The starting design is a 64-residue minibinder set against a universal stress protein from Anaeromyxobacter.

Target: MATFKHVLAATDFSEASGRALEMACTIARDSGARLTVAHVAEVPTYTEFAAPVDLVTPITDLAETKLEELLKSVRDVCPGVKGAVRVGAPWEQILAAAAEVGADLVVVGTHGRRGFAHAFMGSVAERVVRLSPIPVLTVRSRIPS

Starting binder: MKFSELEEEDGFRVFEAELPDDESASDALYLYVPEGGKRPSEEARRNYYAMVEYLKDLAKRLSQ

Structure prediction before any mutation:
């Protein structure tokens, strides 16, 4: 049986990414793999009213808090899980995080309509799939009604 | 529940596993395996098949 050694799951704190994370936890537990949960915080590169305000620190602080709350529930299933908050373009930073930790699987969530074989993948998931040098598992959730 | 290997698309092998229809659950998994510009080694091919078999087993367990 193939053995994953390090699974990286991406989260944007949505329901779809939460479903993907549950699957990543199961895979990591079954494989005895390490699990890293990455969140990429997007920080505006410009604003209409550019002011001398540090936007990075409050955005990353909030992201760290939200990620830690998420990890509390993940630790019940995967006690060794690690979290990482990154800043930048999501698809780029997801793949960079995977490379940095030496992941051998990336897990992302998607949404899809029933009856479509190639359901609408978000632009982040599509770019991760197209550009990843390692396998990518997408976990499709139903579109909320 | 069904399993299928979808047509290879440019640079990928794609495997689909349909999961149980559950209001709170995901309804499909797609494994995208990049195929470098070289023919896969025998080790890489074995690893691919093992991943597919694992996903089949996982999908069965989730339907119980």
């Amino acid at each position: 049986m193939a053995t994953f050694k390090h699974v990286l799951a991406a989260t944007d704190f949505s329901e779809a990414s939460g479903r993907a994370l549950e699957m990543a936890c199961t895979i990591a537990r079954d494989s005895g793999a390490r699990l890293t949960v990455a969140h990429v915080a997007e920080v505006p590169t410009y604003t209409e009213f550019a002011a001398p305000v540090d936007l990075v620190t409050p955005i990353t602080d909030l992201a760290e808090t939200k990620l830690e709350e998420l990890l509390k529930s993940v630790r019940d299933v995967c006690p060794g899980v690690k979290g990482a908050v990154r800043v930048g373009a999501p698809w780029e930073q997801i793949l960079a995080a995977a490379a940095e930790v030496g992941a051998d699987l990336v897990v992302v969530g998607t949404h899809g309509r029933r009856g479509f074989a190639h359901a609408f993948m978000g632009s982040v998931a599509e770019r991760v799939v197209r550009l990843s040098p390692i396998p990518v598992l997408t976990v499709r959730s139903r579109i909320p009604s | 529940m069904k399993f299928s290997e979808l047509e290879e698309e440019d640079g990928f092998r794609v495997f689909e596993a349909e999961l149980p229809d559950d209001e709170s659950a995901s309804d499909a998994l797609y494994l995208y395996v990049p195929e470098g510009g070289k023919r896969p080694s025998e080790e890489a091919r074995r690893n691919y098949y093992a991943m597919v078999e694992y996903l089949k087993d996982l999908a069965k367990r989730l339907s119980q």

The binder's third strand pairs with the target strand running from Val136 to Arg140, through backbone hydrogen bonds from binder Ala28, Tyr30 and Tyr32. The binder's helix covers a neighboring hydrophobic patch, including target Phe4, Met23 and Ile27, while its Tyr54 and Arg61 engage target Asp30.

All structures and outcomes here are model predictions, and none comes from an experiment. Each mutant is built on and compared with the current lead, initially the starting design, and its replacements carry forward only if it takes over.

## Mutant 1: L6A and Y32F

With L6A and Y32F, the modelled interaction is essentially unchanged. Binder loop position 6 stays clear of the target. On the pairing strand, Phe32 keeps tyrosine's backbone bond to target Val136 and its contacts with Val129 and Thr138, adding Phe116 and Met121. The hydroxyl seems dispensable in this largely nonpolar spot.

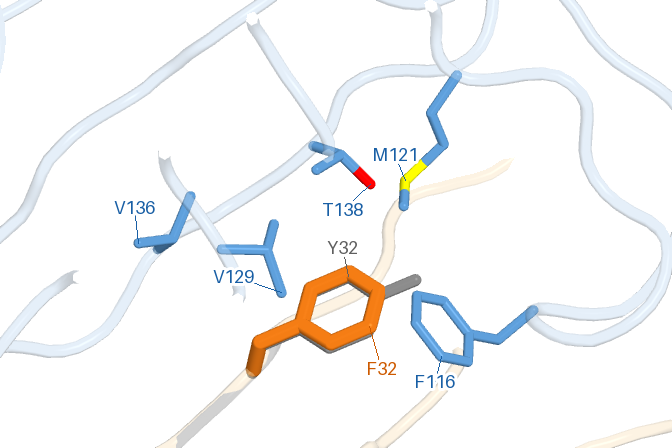
Y32F near target Phe116, Met121, Val129, Val136 and Thr138, with the old side chain gray, the new one orange and target residues blue. Each close-up shows one of several predicted models, with close polar atoms joined by dashes; the discussion ignores those that don't recur across predictions.

## Mutant 2: D27N and Y30F

D27N and Y30F leave the prediction about level. Binder strand position 27 only grazes the target around Arg140, charged or not. Phe30 gives up tyrosine's hydrogen bond to target Arg140 but still lies against it and pairs with Thr138, so the ring and backbone may matter more than the hydroxyl.

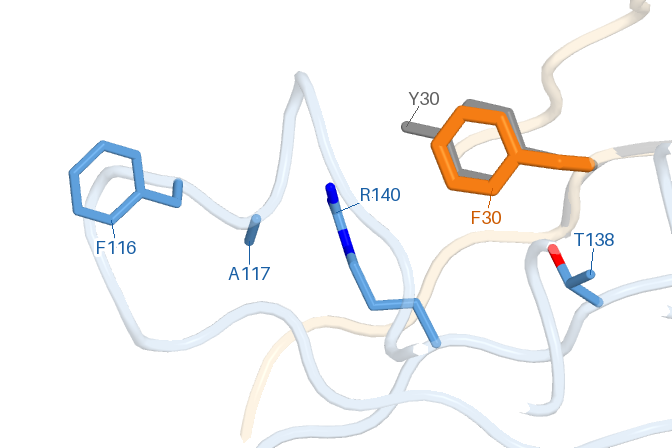
Y30F with target Phe116, Ala117, Thr138 and Arg140.

## Mutant 3: P34I and R61M

P34I with R61M brings a large predicted loss. In the lead, binder Pro34 nestles against the target's Pro133–Pro135 loop, and Arg61 on the helix forms a salt bridge with target Asp30. The mutant has no reliable placement. Losing proline's compact ring or arginine's charge could each be responsible.

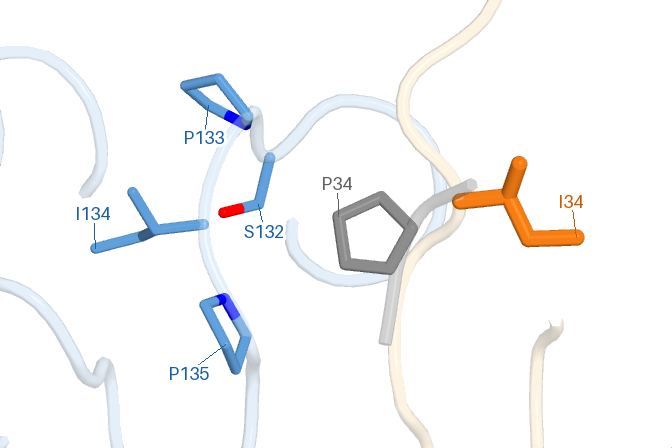
P34I beside target Ser132, Pro133, Ile134 and Pro135.

## Mutant 4: L31I and Y54L

The mutant carrying L31I and Y54L underperforms in silico, and its docking is uncertain. Binder Leu31 had rested on target Leu137, and isoleucine branches closer to the backbone. On the helix, Tyr54 had covered target Phe4 and Ile27 while hydrogen bonding to Asp30, a polar link leucine cannot make.

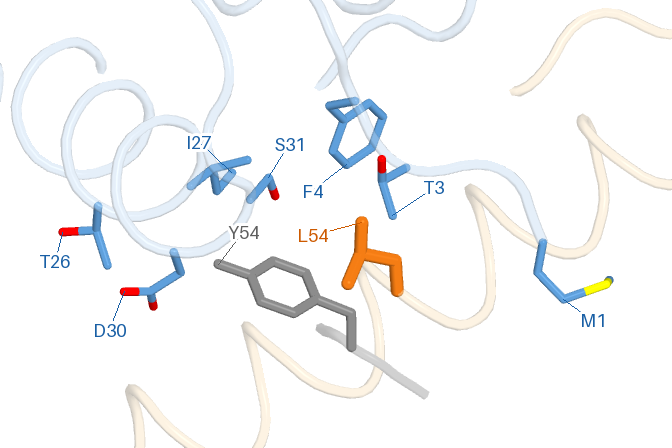
Y54L among target Phe4, Thr26, Ile27 and Asp30.

## Mutant 5: L29F and L31N

L29F plus L31N is computed to be strongly unfavorable, with no dependable binding geometry. These binder leucines share one face of the strand, Leu29 meeting target Met23 and Val139, and Leu31 meeting Leu137. Phenylalanine may crowd the first site, while asparagine would put a polar amide in the second.

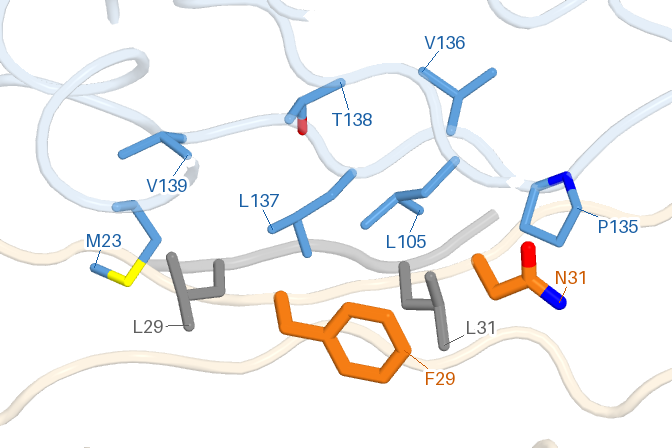
L29F and L31N laid onto the earlier pose, near target Met23, Leu137 and Val139.

## Mutant 6: A25D and Y54H

A25D and Y54H make no appreciable predicted difference. Binder loop position 25, previously free, now brushes target Arg19 and Arg142. His54 preserves the hydrogen bond to target Asp30 and the Phe4 contact, gaining Thr3 and Ser31 but losing Ile27. A smaller polar ring can apparently serve in this setting.

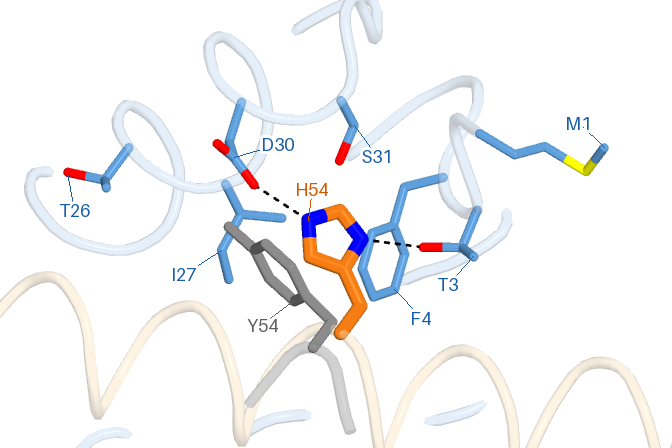
Y54H with target Thr3, Phe4, Ile27, Asp30 and Ser31.

## Mutant 7: L19I and S24I

L19I and S24I give a predicted gain, and both pass into the current lead. Binder position 19, on the second strand, and 24, in the following loop, had skimmed target Met23 and Arg19 respectively; both now lightly touch Arg142. Elsewhere, binder Val33 gains target Pro135 and Leu58 gains Ile27, while Tyr30 loses its packing against Arg140. Such faint direct contacts explain little, though the branched side chains might reshape the loop.

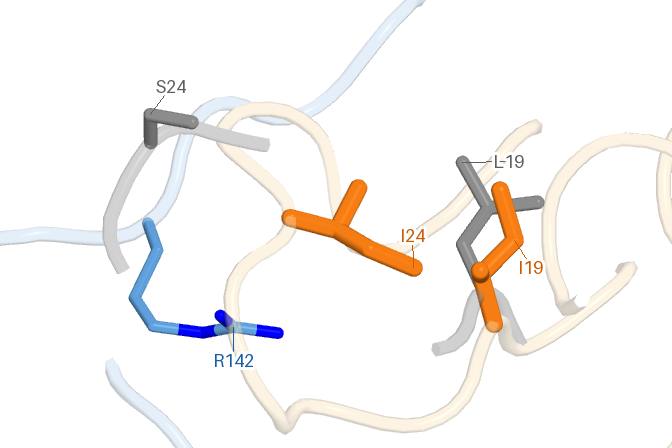
S24I and L19I near target Arg142, with the old binder laid onto the new pose.

## Mutant 8: Y32E and L55I

The modelled interaction gets much weaker with Y32E and L55I, and the binder's position becomes doubtful. Glutamate would put a charge where the binder's Tyr32 ring lay against target Val129 and Thr138, which is plausibly costly. Helical Leu55 had touched target Leu137, however, and isoleucine there could also contribute.

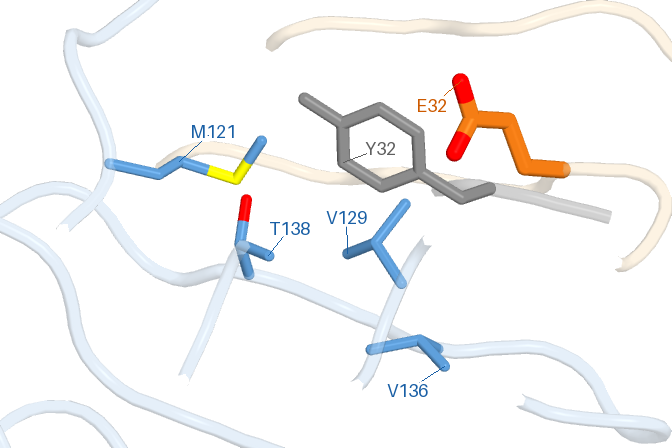
Y32E laid onto the earlier pose, beside target Met121, Val129, Val136 and Thr138.

## Mutant 9: Y30W and Y32I

Combining Y30W and Y32I produces a steep predicted loss, without a trustworthy complex. In the current lead, binder Tyr30 touches target Ala117 and His118 and hydrogen bonds to Arg140 and the Ala117 backbone, while Tyr32 covers Val129. Both positions have tolerated phenylalanine, so tryptophan may be too bulky, or isoleucine a poor substitute for a flat ring.

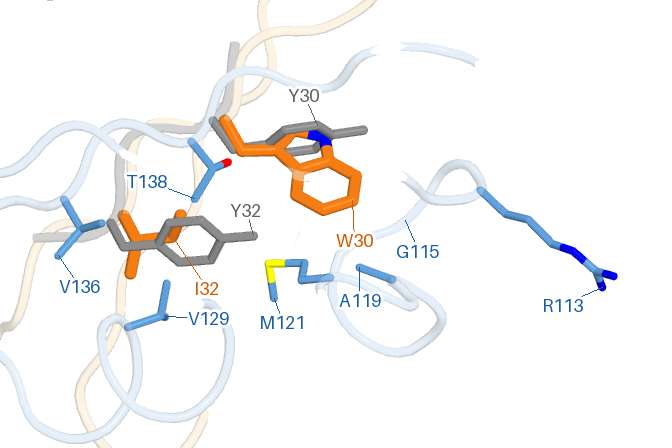
Y30W and Y32I with target Arg113, Met121, Val129, Val136 and Thr138.

## Mutant 10: D21E and Y54H

The D21E and Y54H mutant underperforms badly in silico and cannot be placed with confidence. Binder Asp21 had made a backbone hydrogen bond to target Arg142, and Tyr54 had engaged Ile27 and Asp30. Histidine was tolerated earlier, which casts suspicion on the longer glutamate in the loop, although both the lead and the accompanying replacement differ.

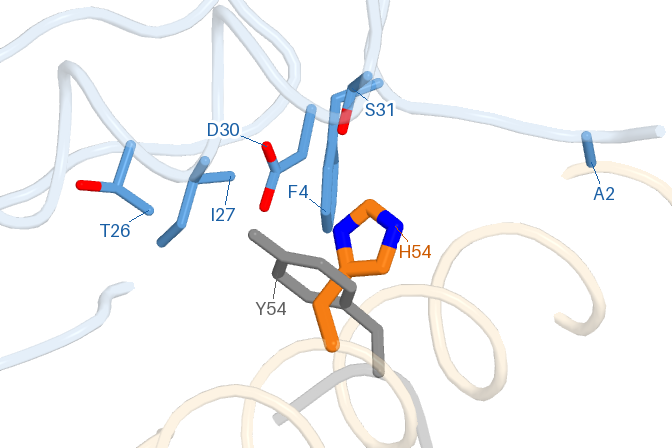
Y54H near target Phe4, Thr26, Ile27 and Asp30.

## Mutant 11: E18D and D27N

With E18D and D27N, the computed outcome holds steady, so the lead stays. On the binder's second strand, position 18 trades a glancing contact with target Arg140 for a salt bridge to Arg114. Asn27 loses aspartate's salt bridge and backbone pairing with Arg140. The strand slides by two residues, so that binder Ser26 pairs with target Arg140 and Ala28 with Thr138. The new bonds may offset the lost ones.

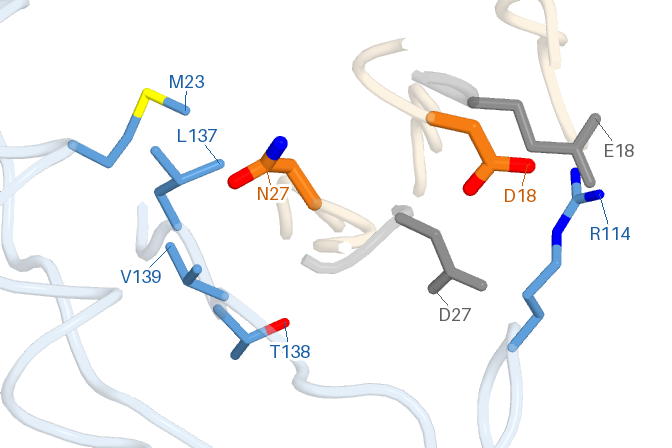
D27N and E18D near target Met23, Arg114, Leu137 and Val139, with the old binder laid onto the new pose.

## Mutant 12: F12Y and L31A

F12Y together with L31A is computed to be highly unfavorable, and the docking is unresolved. Binder Phe12, on the second strand, had leaned on target Val129, and Leu31 on Leu137. Tyrosine brings a hydroxyl toward a nonpolar partner, while alanine probably leaves a gap. Either could account for the result.

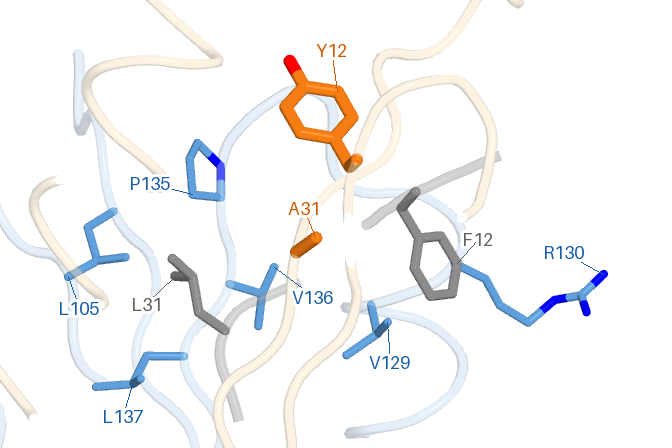
F12Y and L31A laid onto the earlier pose, near target Val129, Arg130 and Leu137.

## Mutant 13: S26I and P40Y

With S26I and P40Y, the modelled interaction gets much stronger, and this mutant becomes the current lead. At the start of the pairing strand, binder Ser26 had only skimmed the target. Ile26 lies against target Arg19 and Val139 and makes a backbone hydrogen bond to Arg142. Binder Asp27 and Tyr30 also close on target Arg140, although Asp10 loses its salt bridge to Arg130.

Isoleucine favors strands and can cover both valine and the aliphatic stem of arginine, making it the likelier contributor. Loop position 40 has no lasting target contact before or after, but an indirect effect remains possible.

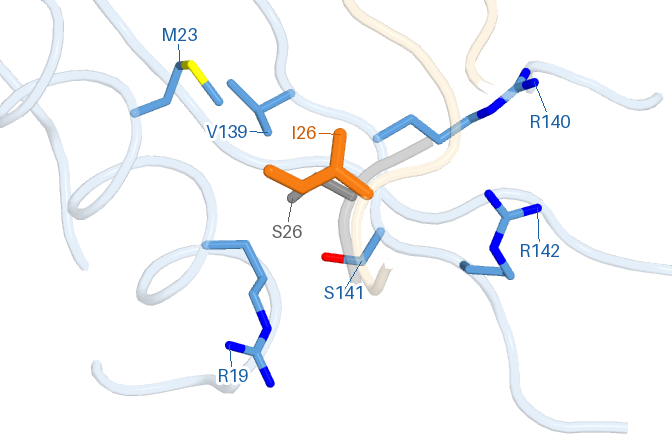
S26I among target Arg19, Met23, Val139, Arg140 and Arg142.

## Mutant 14: E7P and A28D

A large predicted loss follows E7P and A28D. Binder loop position 7 remains away from the target. Asp28 keeps alanine's backbone pairing and contact with target Arg140 and even adds a salt bridge. Yet binder Ile19, Asp21 and Ile26 all lose their backbone hydrogen bonds to target Arg142, suggesting that the new charge pair cannot make up for a loosened loop.

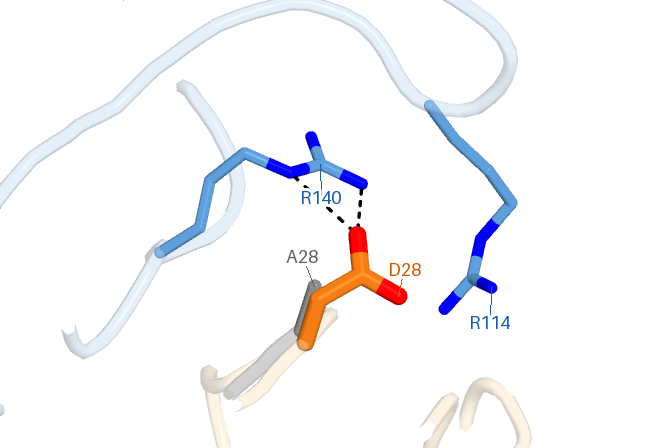
A28D with target Arg114 and Arg140.

## Mutant 15: A25V and A28D

A25V with A28D falls far short of the lead in silico, leaving no credible arrangement. Binder Ala25 had touched target Arg19 and paired with the Arg142 backbone, just as Ala28 paired with Arg140. Valine may crowd the loop, and aspartate is generally a poor strand former.

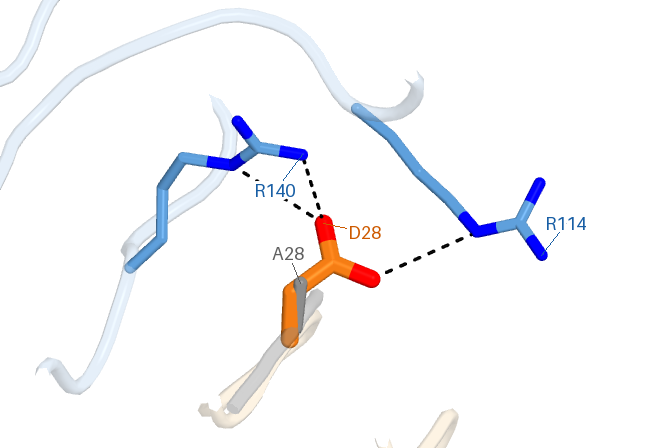
A28D beside target Arg114 and Arg140.

## Mutant 16: F12Y and A28D

Pairing F12Y with A28D is computed to be very unfavorable. Neither binder Phe12's former contact with target Val129 nor Ala28's pairing with Arg140 can be followed in the uncertain model. Asp28 has now accompanied heavy losses with three different partners, which implicates it without isolating it. Tyr12 also remains suspect.

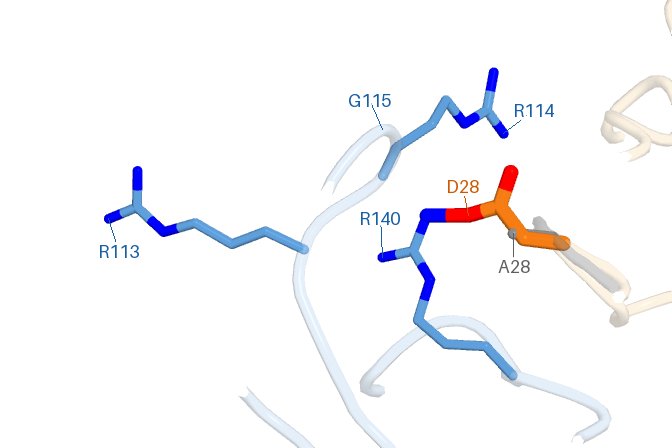
A28D near target Arg113, Arg114, Gly115 and Arg140.

## Mutant 17: E23P and D27L

E23P and D27L make the modelled interaction far weaker. Binder Leu27 abandons aspartate's salt bridge and backbone pairing with target Arg140 and moves to Met23 and Val139. Loop position 23, formerly free, meets target Arg19 and Arg142 as proline, while binder Asp21 and Ile24 lose their bonds to Arg142. The strand has slipped, perhaps because leucine seeks the hydrophobic face or proline redirects the loop.

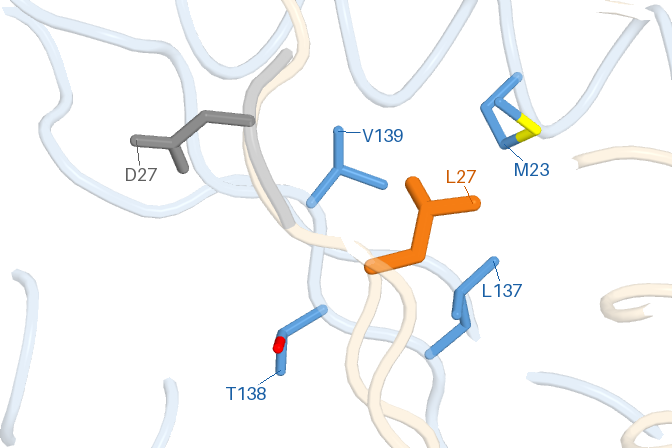
D27L near target Met23, Leu137, Thr138 and Val139, with the old binder laid onto the new pose.

## Mutant 18: D21I and L58R

For D21I and L58R, the predicted loss is severe. Binder Ile21 loses the backbone bond to target Arg142, as do Ile19, Ile24 and Ile26, and the binder shifts. On the helix, Leu58 had covered target Met23 and Ile27, whereas Arg58 only brushes Met23, Thr26 and Asp30. Both a disturbed loop and a charge on the hydrophobic patch are plausible causes.

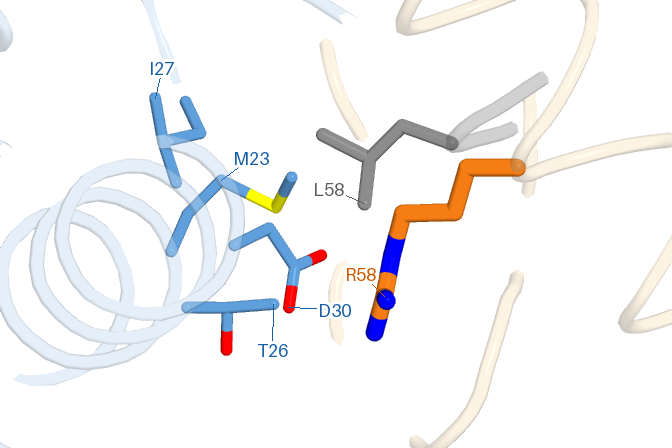
L58R with target Met23, Thr26, Ile27 and Asp30.

## What the target wants

The best design overall is mutant 13, carrying L19I, S24I, S26I and P40Y. It far outperforms the start in silico, with a confidently modelled interface.

Final binder: MKFSELEEEDGFRVFEAEIPDDEIAIDALYLYVPEGGKRYSEEARRNYYAMVEYLKDLAKRLSQ

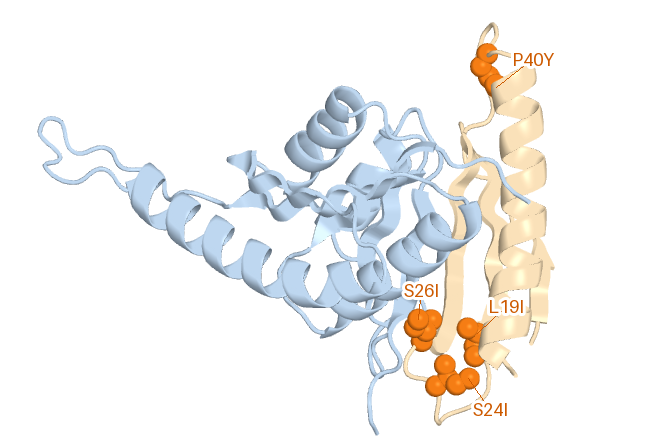
The final complex, with the target pale blue, the binder pale orange and side chains that differ from the start as orange spheres.

The predictions favor a binder strand paired along target Val136 to Arg140, preceded by a loop that holds target Arg142 through backbone hydrogen bonds. On one face, binder Ile26, Leu29 and Leu31 supply aliphatic side chains for target Arg19, Met23, Val139 and Leu137. On the other, the favored pattern is alanine at 28 and tyrosine or phenylalanine at 30 and 32, with Phe12 nearby covering target Val129. Binder Pro34 fits the target's Pro133–Pro135 loop.

On the binder's helix, the models favor hydrophobic Met51 and Leu58 over target Phe4, Met23 and Ile27, with a hydrogen-bonding ring at 54 and arginine at 61 facing target Asp30.

Because replacements came in pairs, individual preferences remain inferences. The predictions argue against charged or polar groups at binder positions 31, 32 and 58, shrinking Leu31, introducing aspartate at 28, and replacing Asp21 or otherwise loosening the loop around target Arg142.